Researcher: The target is a cupin domain protein from Bacillota.

Target sequence: MNELVKAGEVFRLEDLVPYGEGKIVNMDVVHNDKMKLMVMAFDEGTGLSEHAAPGEAIIFALDGEAMIGYEGKDHTIRAGENFHFAKGGLHSVKATKKFKMALLLTLE

Starting minibinder: QEKRYKVRIRKRKEEDGYYVDLEYTDSDGNNYFIEFPGVDLEDLPEEQELDLDEEEFIELMNYLFANR

Predicted complex (target, then binder):
Amino acid sequence: MNELVKAGEVFRLEDLVPYGEGKIVNMDVVHNDKMKLMVMAFDEGTGLSEHAAPGEAIIFALDGEAMIGYEGKDHTIRAGENFHFAKGGLHSVKATKKFKMALLLTLE
Amino acid sequence: QEKRYKVRIRKRKEEDGYYVDLEYTDSDGNNYFIEFPGVDLEDLPEEQELDLDEEEFIELMNYLFANR
């Protein structure tokens, strides 16, 4: 568990990461052999190139709006919406506006 | 068919801790920049530039996001 996430306190995932000009800021919340939980802040126009998921993953949109590419199709995702990437699924993310998401990745 | 990725990885120490910067250009010429606050990769050099094929790039991405 990331030390910045204290037990017994209410927090917001999107507050863990700031937006950065021209970049993506990625922070781990949970990082172990079984799973990862990450939060990411994307400046408008940034993204992640198409690649294969190393495990089953769920994206939780926290703020803003992005285009998700998955298996050759595009999907708009907005705050409060989620998307499932199957293990091995080809995916990409492009922030059409400033965008924050959490990613839960299982490794087994 | 033969995708190449030009990648730069840099380690930084700031007042609030360690950072890793990943910058890369994909085979279509698109540029990407990801910052990892609070990450210290002791087994990597302070800065490196790589020209990777797709398999090598996927291994790097899996390492940085999942297996570090």
């Amino acid at each position: 568990m990331n030390e910045l996430v204290k037990a017994g306190e209410v927090f917001r995932l999107e507050d863990l990461v700031p937006y950065g000009e021209g970049k993506i800021v990625n922070m781990d919340v949970v990082h172990n052999d079984k799973m990862k939980l990450m939060v990411m802040a994307f400046d408008e126009g940034t993204g992640l190139s198409e690649h294969a998921a190393p495990g089953e993953a769920i994206i939780f949109a926290l703020d803003g709006e992005a285009m998700i590419g998955y298996e050759g199709k595009d999907h708009t995702i907005r705050a409060g919406e989620n998307f499932h990437f199957a293990k091995g699924g080809l995916h990409s993310v492009k922030a059409t506006k400033k965008f924050k998401m959490a990613l839960l990745l299982t490794l087994e | 068919q033969e995708k190449r990725y030009k990648v730069r990885i840099r380690k930084r120490k700031e007042e609030d801790g360690y950072y890793v910067d990943l910058e890369y250009t994909d085979s279509d010429g698109n540029n990407y920049f990801i910052e990892f606050p609070g990450v210290d990769l002791e087994d990597l050099p302070e800065e490196q530039e790589l020209d990777l094929d797709e398999e090598e790039f996927i291994e790097l991405m899996n390492y940085l996001f999942a297996n570090r």

Modeller: All structures and outcomes here are computed, with designs judged at their predicted interface rather than measured.

Researcher: What happens with lysine in place of Arg68, at the binder's tail?

Modeller: It is predicted to impair binding. Arg68 forms a salt bridge with the target's Asp28 and a backbone hydrogen bond with its His31. Lysine keeps the charge, yet the variant has no reliable placement, so arginine's broader, longer-reaching tip may matter.

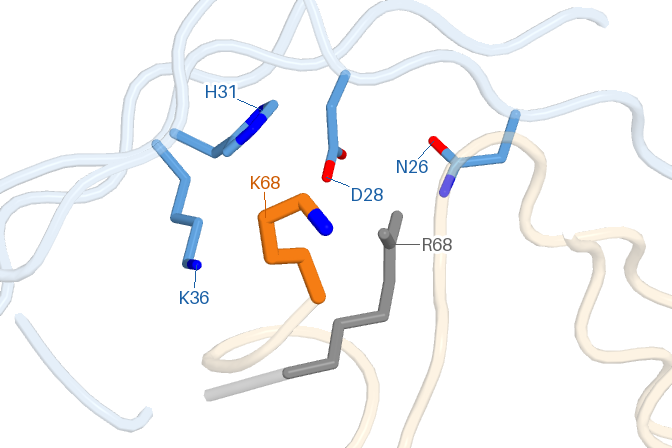
Lysine in place of Arg68 near the target's Asn26, Asp28, His31 and Lys36, with the old side chain gray, the new one orange and target residues blue. These views use one predicted model apiece and draw its polar contacts as dashes; the discussion ignores those that don't recur across predictions.

Researcher: And asparagine in place of Tyr32, on the binder's third strand?

Modeller: The calculation disfavors it. Tyrosine lies against the target's Gly47, Leu48 and Ser49, whereas with asparagine the binding mode is uncertain. The short side chain perhaps gives up that packing without reaching a new partner.

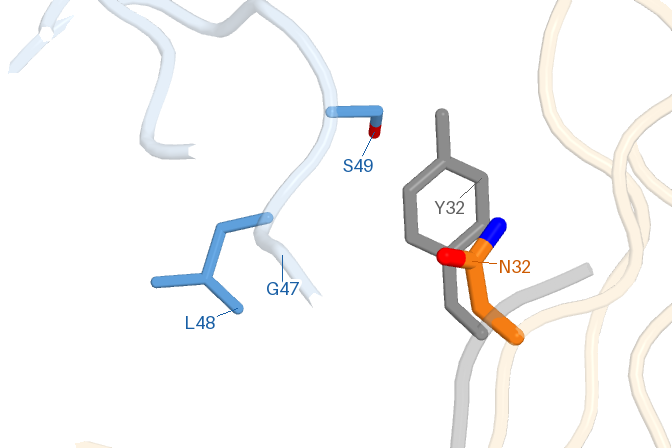
Asparagine in place of Tyr32, overlaid on the earlier design's pose, beside the target's Gly47, Leu48 and Ser49.

Researcher: What about glutamine in place of Tyr32?

Modeller: This is predicted to improve binding, giving the best design so far. Glutamine covers less surface than tyrosine, but rests on the target's Gly47 and hydrogen bonds to its backbone. Being one carbon longer than asparagine probably brings its amide within reach.

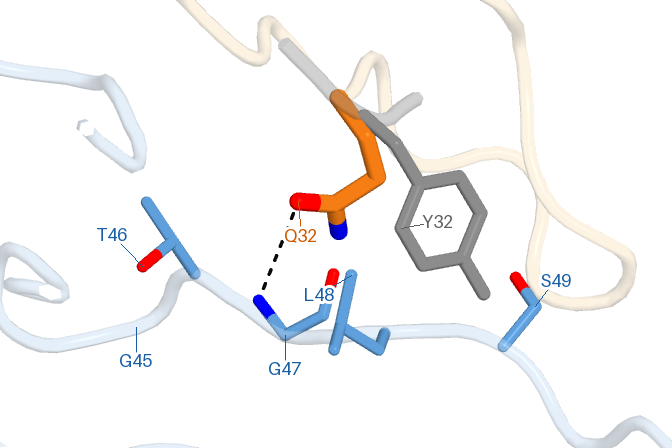
Glutamine in place of Tyr32, with the target's Gly45 through Ser49.

Researcher: Keeping Gln32, what does glutamate in place of Asp26 do on the binder's second strand?

Modeller: Predicted binding is essentially unchanged. Aspartate only grazes the target's Ser49, while the longer glutamate hydrogen bonds to it. That brings no clear advantage in this step, so Asp26 stays.

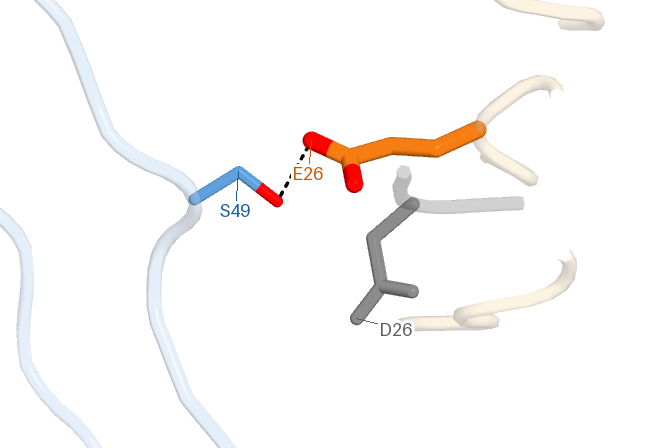
Glutamate in place of Asp26, beside the target's Ser49.

Researcher: How does leucine in place of Ala66 fare, in the binder's helix?

Modeller: It is strongly disfavored. Ala66 makes a backbone hydrogen bond with the target's Lys36, and with leucine the model cannot settle on a complex. The helix probably sits too close to the target here for a bulky side chain.

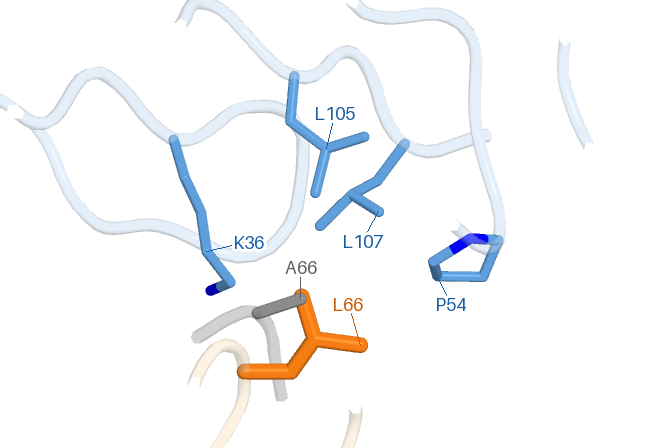
Leucine in place of Ala66, with the target's Lys36, Pro54, Leu105 and Leu107.

Researcher: In the same helix, what about methionine in place of Asn62?

Modeller: The calculation is indifferent, and Asn62 remains. Asparagine touches the target's Pro54, and methionine reaches Ala52 as well. Meanwhile the binder's third strand gains packing on the target's Leu48, loses some on Val25 and rearranges around Asn26, so the changes may cancel.

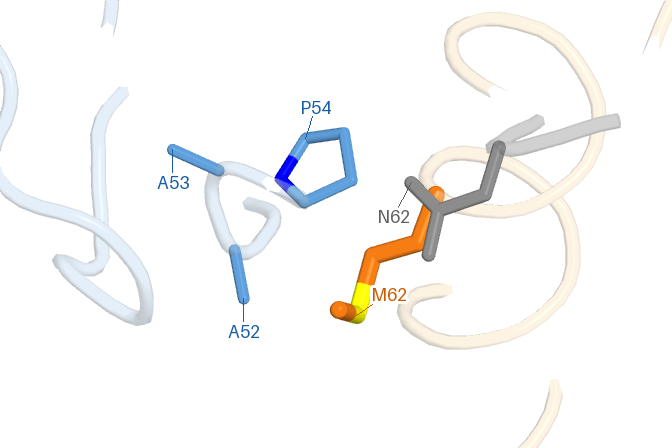
Methionine in place of Asn62, near the target's Ala52, Ala53 and Pro54.

Researcher: And arginine in place of Glu23, on the binder's second strand?

Modeller: Binding is predicted to weaken. Neither side chain makes lasting contact with the target, and the binder's Ile58 even gains packing on the target's His51. The contacts don't explain this result.

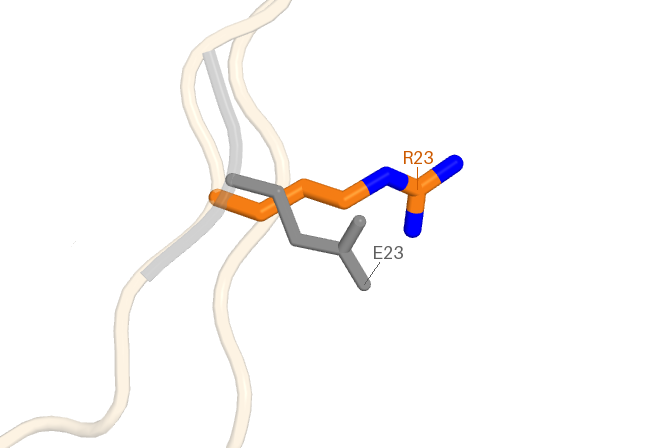
Arginine in place of Glu23, with no target residue near enough to draw.

Researcher: What does valine in place of Phe65 do to the binder's helix face?

Modeller: It is predicted to impair binding severely. The phenylalanine ring nestles against the target's Asn26, Met38 and Met40, and the valine variant has no dependable position. Valine is hydrophobic too, but likely too short to fill this methionine-lined patch, and it suits helices less well.

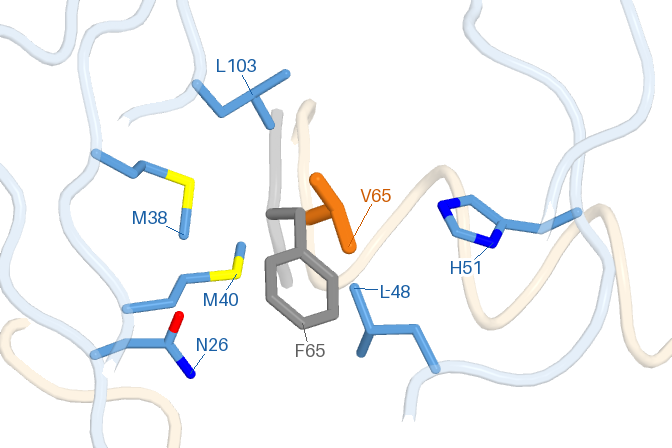
Valine in place of Phe65, among the target's Asn26, Met38, Met40, Leu48, His51 and Leu103.

Researcher: Suppose the binder takes tryptophan in place of Asp26 and glutamate in place of Gln32?

Modeller: The pair is heavily disfavored. Asp26 only skims the target's Ser49 and Gln32 bonds to the Gly47 backbone, but the variant's docking is unresolved. Glutamate lacks glutamine's hydrogen bond donor, and tryptophan may crowd the site. Either could be responsible.

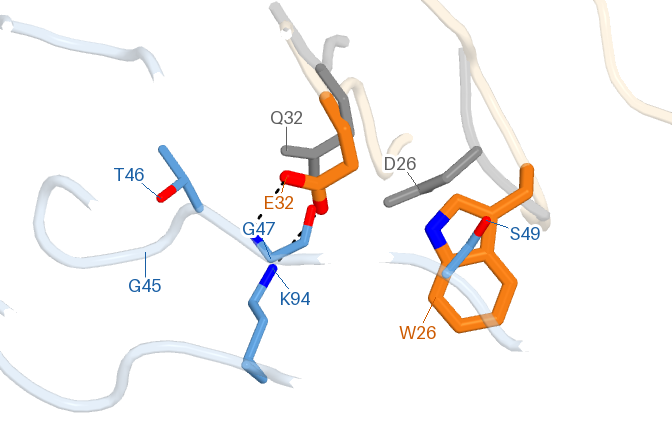
Tryptophan in place of Asp26 and glutamate in place of Gln32, with the target's Gly45, Thr46, Gly47, Ser49 and Lys94.

Researcher: What about lysine in place of Phe33 with isoleucine in place of Glu35, on the binder's third strand?

Modeller: Together they are predicted to impair binding greatly, leaving no trustworthy arrangement. Both original residues pair with the target's backbone, Phe33 at Ile24 and Glu35 at Ile24 and Asn26. Both also lean on its Lys23, where Glu35 forms a salt bridge. Removing that acid while adding a positive charge plausibly repels Lys23, though the two effects can't be separated.

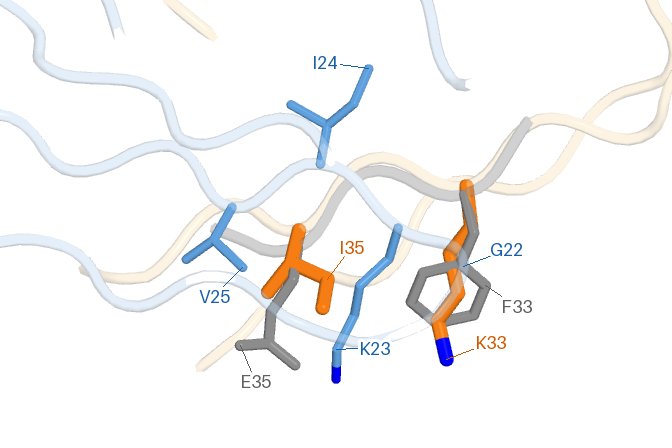
Lysine in place of Phe33 and isoleucine in place of Glu35, overlaid on the earlier design's pose, with the target's Gly22 through Val25.

Researcher: Further along that strand, how does valine in place of Pro37 fare?

Modeller: The calculation favors it, making this the best design so far. Proline rests on the target's Val25 and Met27 but has no backbone NH. Valine supplies one, forms a backbone hydrogen bond with the target's Asn26 and still touches Met27, which probably strengthens the strand pairing. The binder's Phe57 and Ile58 also settle onto the target's Ser49 and His51, respectively, while Glu35 loses its packing on Lys23.

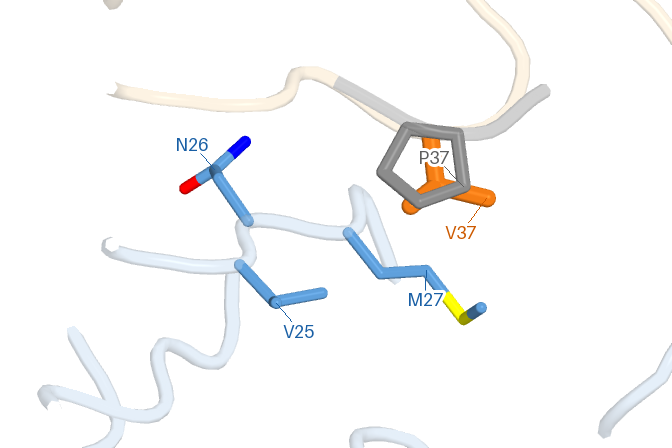
Valine in place of Pro37, alongside the target's Val25, Asn26 and Met27.

Researcher: With Val37 kept, what does lysine in place of Arg68 do now?

Modeller: Again it is predicted to impair binding. Arginine bridges to the target's Asp28 and both bonds to and lies against His31. Lysine merely brushes His31 and makes no salt bridge, suggesting that charge alone isn't enough.

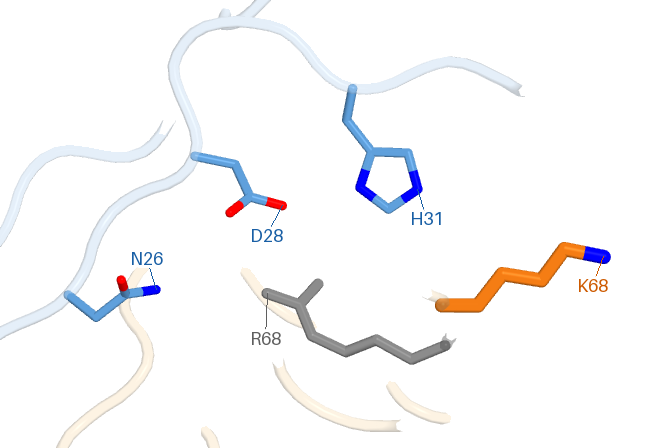
Lysine in place of Arg68, near the target's Asn26, Asp28 and His31.

Researcher: And leucine in place of Arg8, on the binder's first strand?

Modeller: It makes no real difference to the prediction. Neither residue steadily engages the target, and Arg8 is retained.

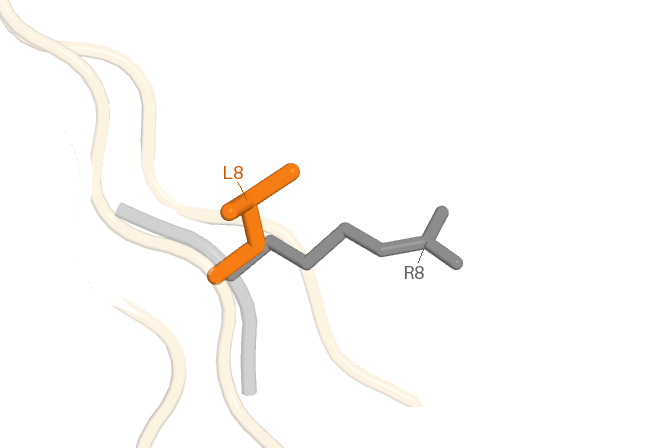
Leucine in place of Arg8, with no target residue in drawing range.

Researcher: Back in the binder's helix, what about leucine in place of Asn62?

Modeller: The result is neutral, so the substitution is dropped. Asparagine lightly touches the target's His51 through Pro54, while leucine packs against Pro54. The binder's Glu35 regains packing on the target's Lys23, but Tyr24 loses its hydrogen bonds and packing with the target's Ser49, perhaps offsetting any benefit.

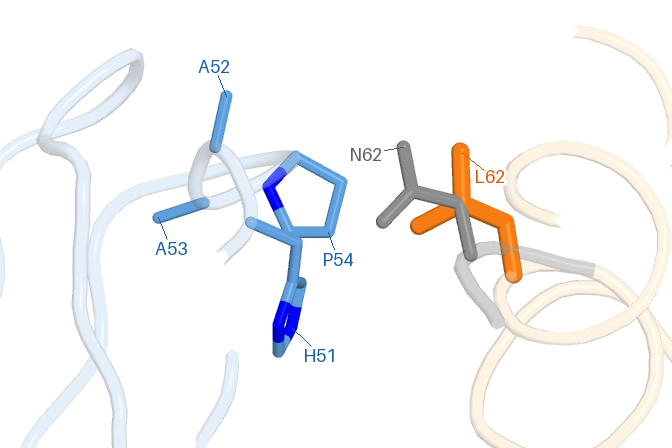
Leucine in place of Asn62, beside the target's His51 through Pro54.

Researcher: What if that helix has arginine in place of Glu54 and alanine in place of Asn67?

Modeller: The combination is predicted to improve binding, and both enter the best design so far. Glu54 sits near the target's Glu50, negative against negative, and arginine turns that into a salt bridge. Position 67 has no persistent target contact either way. The charge reversal is the likelier cause, but it isn't isolated.

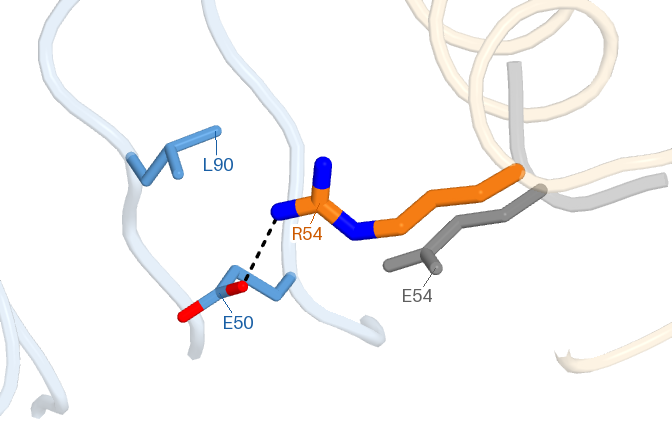
Arginine in place of Glu54, with the target's Glu50 and Leu90.

Researcher: How about aspartate in place of Glu35, on the binder's third strand?

Modeller: This is disfavored. Aspartate keeps the salt bridge to the target's Lys23 and the backbone bonds to Ile24 and Asn26, so the contacts offer no explanation. Its lower preference for strands is one possibility.

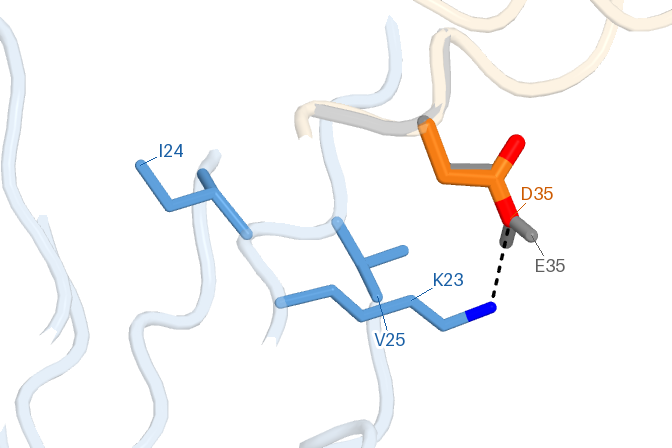
Aspartate in place of Glu35, next to the target's Lys23, Ile24 and Val25.

Researcher: And glutamate in place of Asp26, in the binder as it now stands?

Modeller: Here the calculation favors it, and it is kept. Glutamate again turns a faint touch on the target's Ser49 into a hydrogen bond, and this time the binder's Asn30 bonds to Ser49 too. That added support may be why a previously neutral substitution helps.

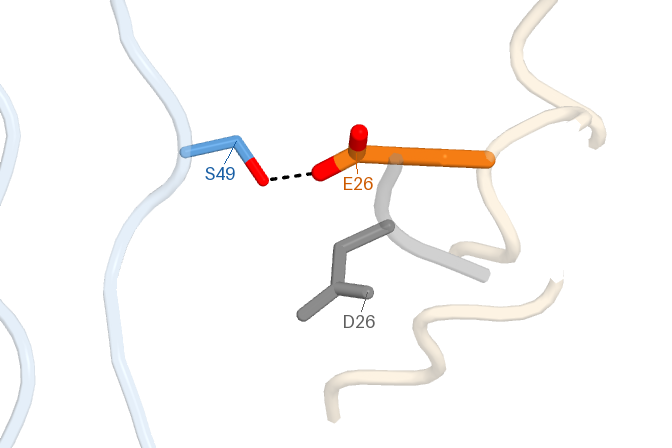
Glutamate in place of Asp26, with the target's Ser49.

Researcher: Which design is best overall?

Modeller: The one from that step, carrying Glu26, Gln32, Val37, Arg54 and Ala67. It is predicted to bind far better than the start, with a confidently modelled interface.

Final sequence: QEKRYKVRIRKRKEEDGYYVDLEYTESDGNNQFIEFVGVDLEDLPEEQELDLDREEFIELMNYLFAAR

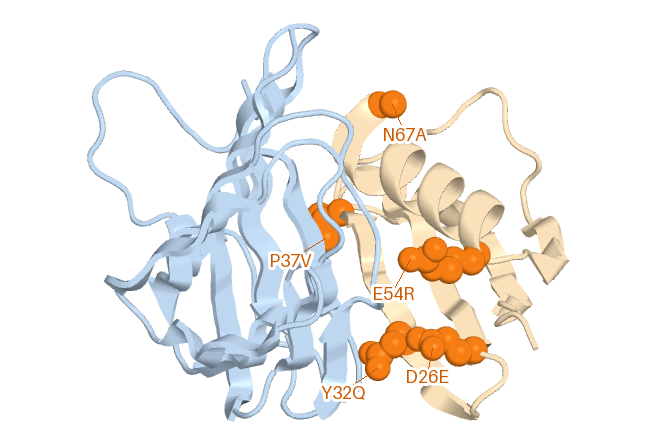
The final complex, with the target pale blue, the binder pale orange and side chains that differ from the start as orange spheres.

Researcher: What does this target want from a binder?

Modeller: The predictions favor a strand that pairs with the target's Ile24 and Asn26 backbone through binder positions 33, 35 and 37. That means a free backbone NH at 37, as valine provides, and Phe33 and Glu35 facing the target's Lys23. Polar side chains need reach: Gln32 for the target's Gly47 backbone, and Glu26 joining Tyr24 and Asn30 around its Ser49.

On the helix, they favor a large aromatic at 65 against the target's Met38, Met40 and Leu48, and a small residue at 66. Arg68 complements the target's Asp28, and Arg54, seen only together with Ala67, complements its Glu50. Binder positions 8 and 62 tolerate the hydrophobic replacements tried, without gain.

The calculation argues against shrinking the binder's Phe65, enlarging Ala66, or introducing Lys68, Asn32, Asp35 or Arg23. It also strongly disfavors Trp26 with Glu32, and Lys33 with Ile35.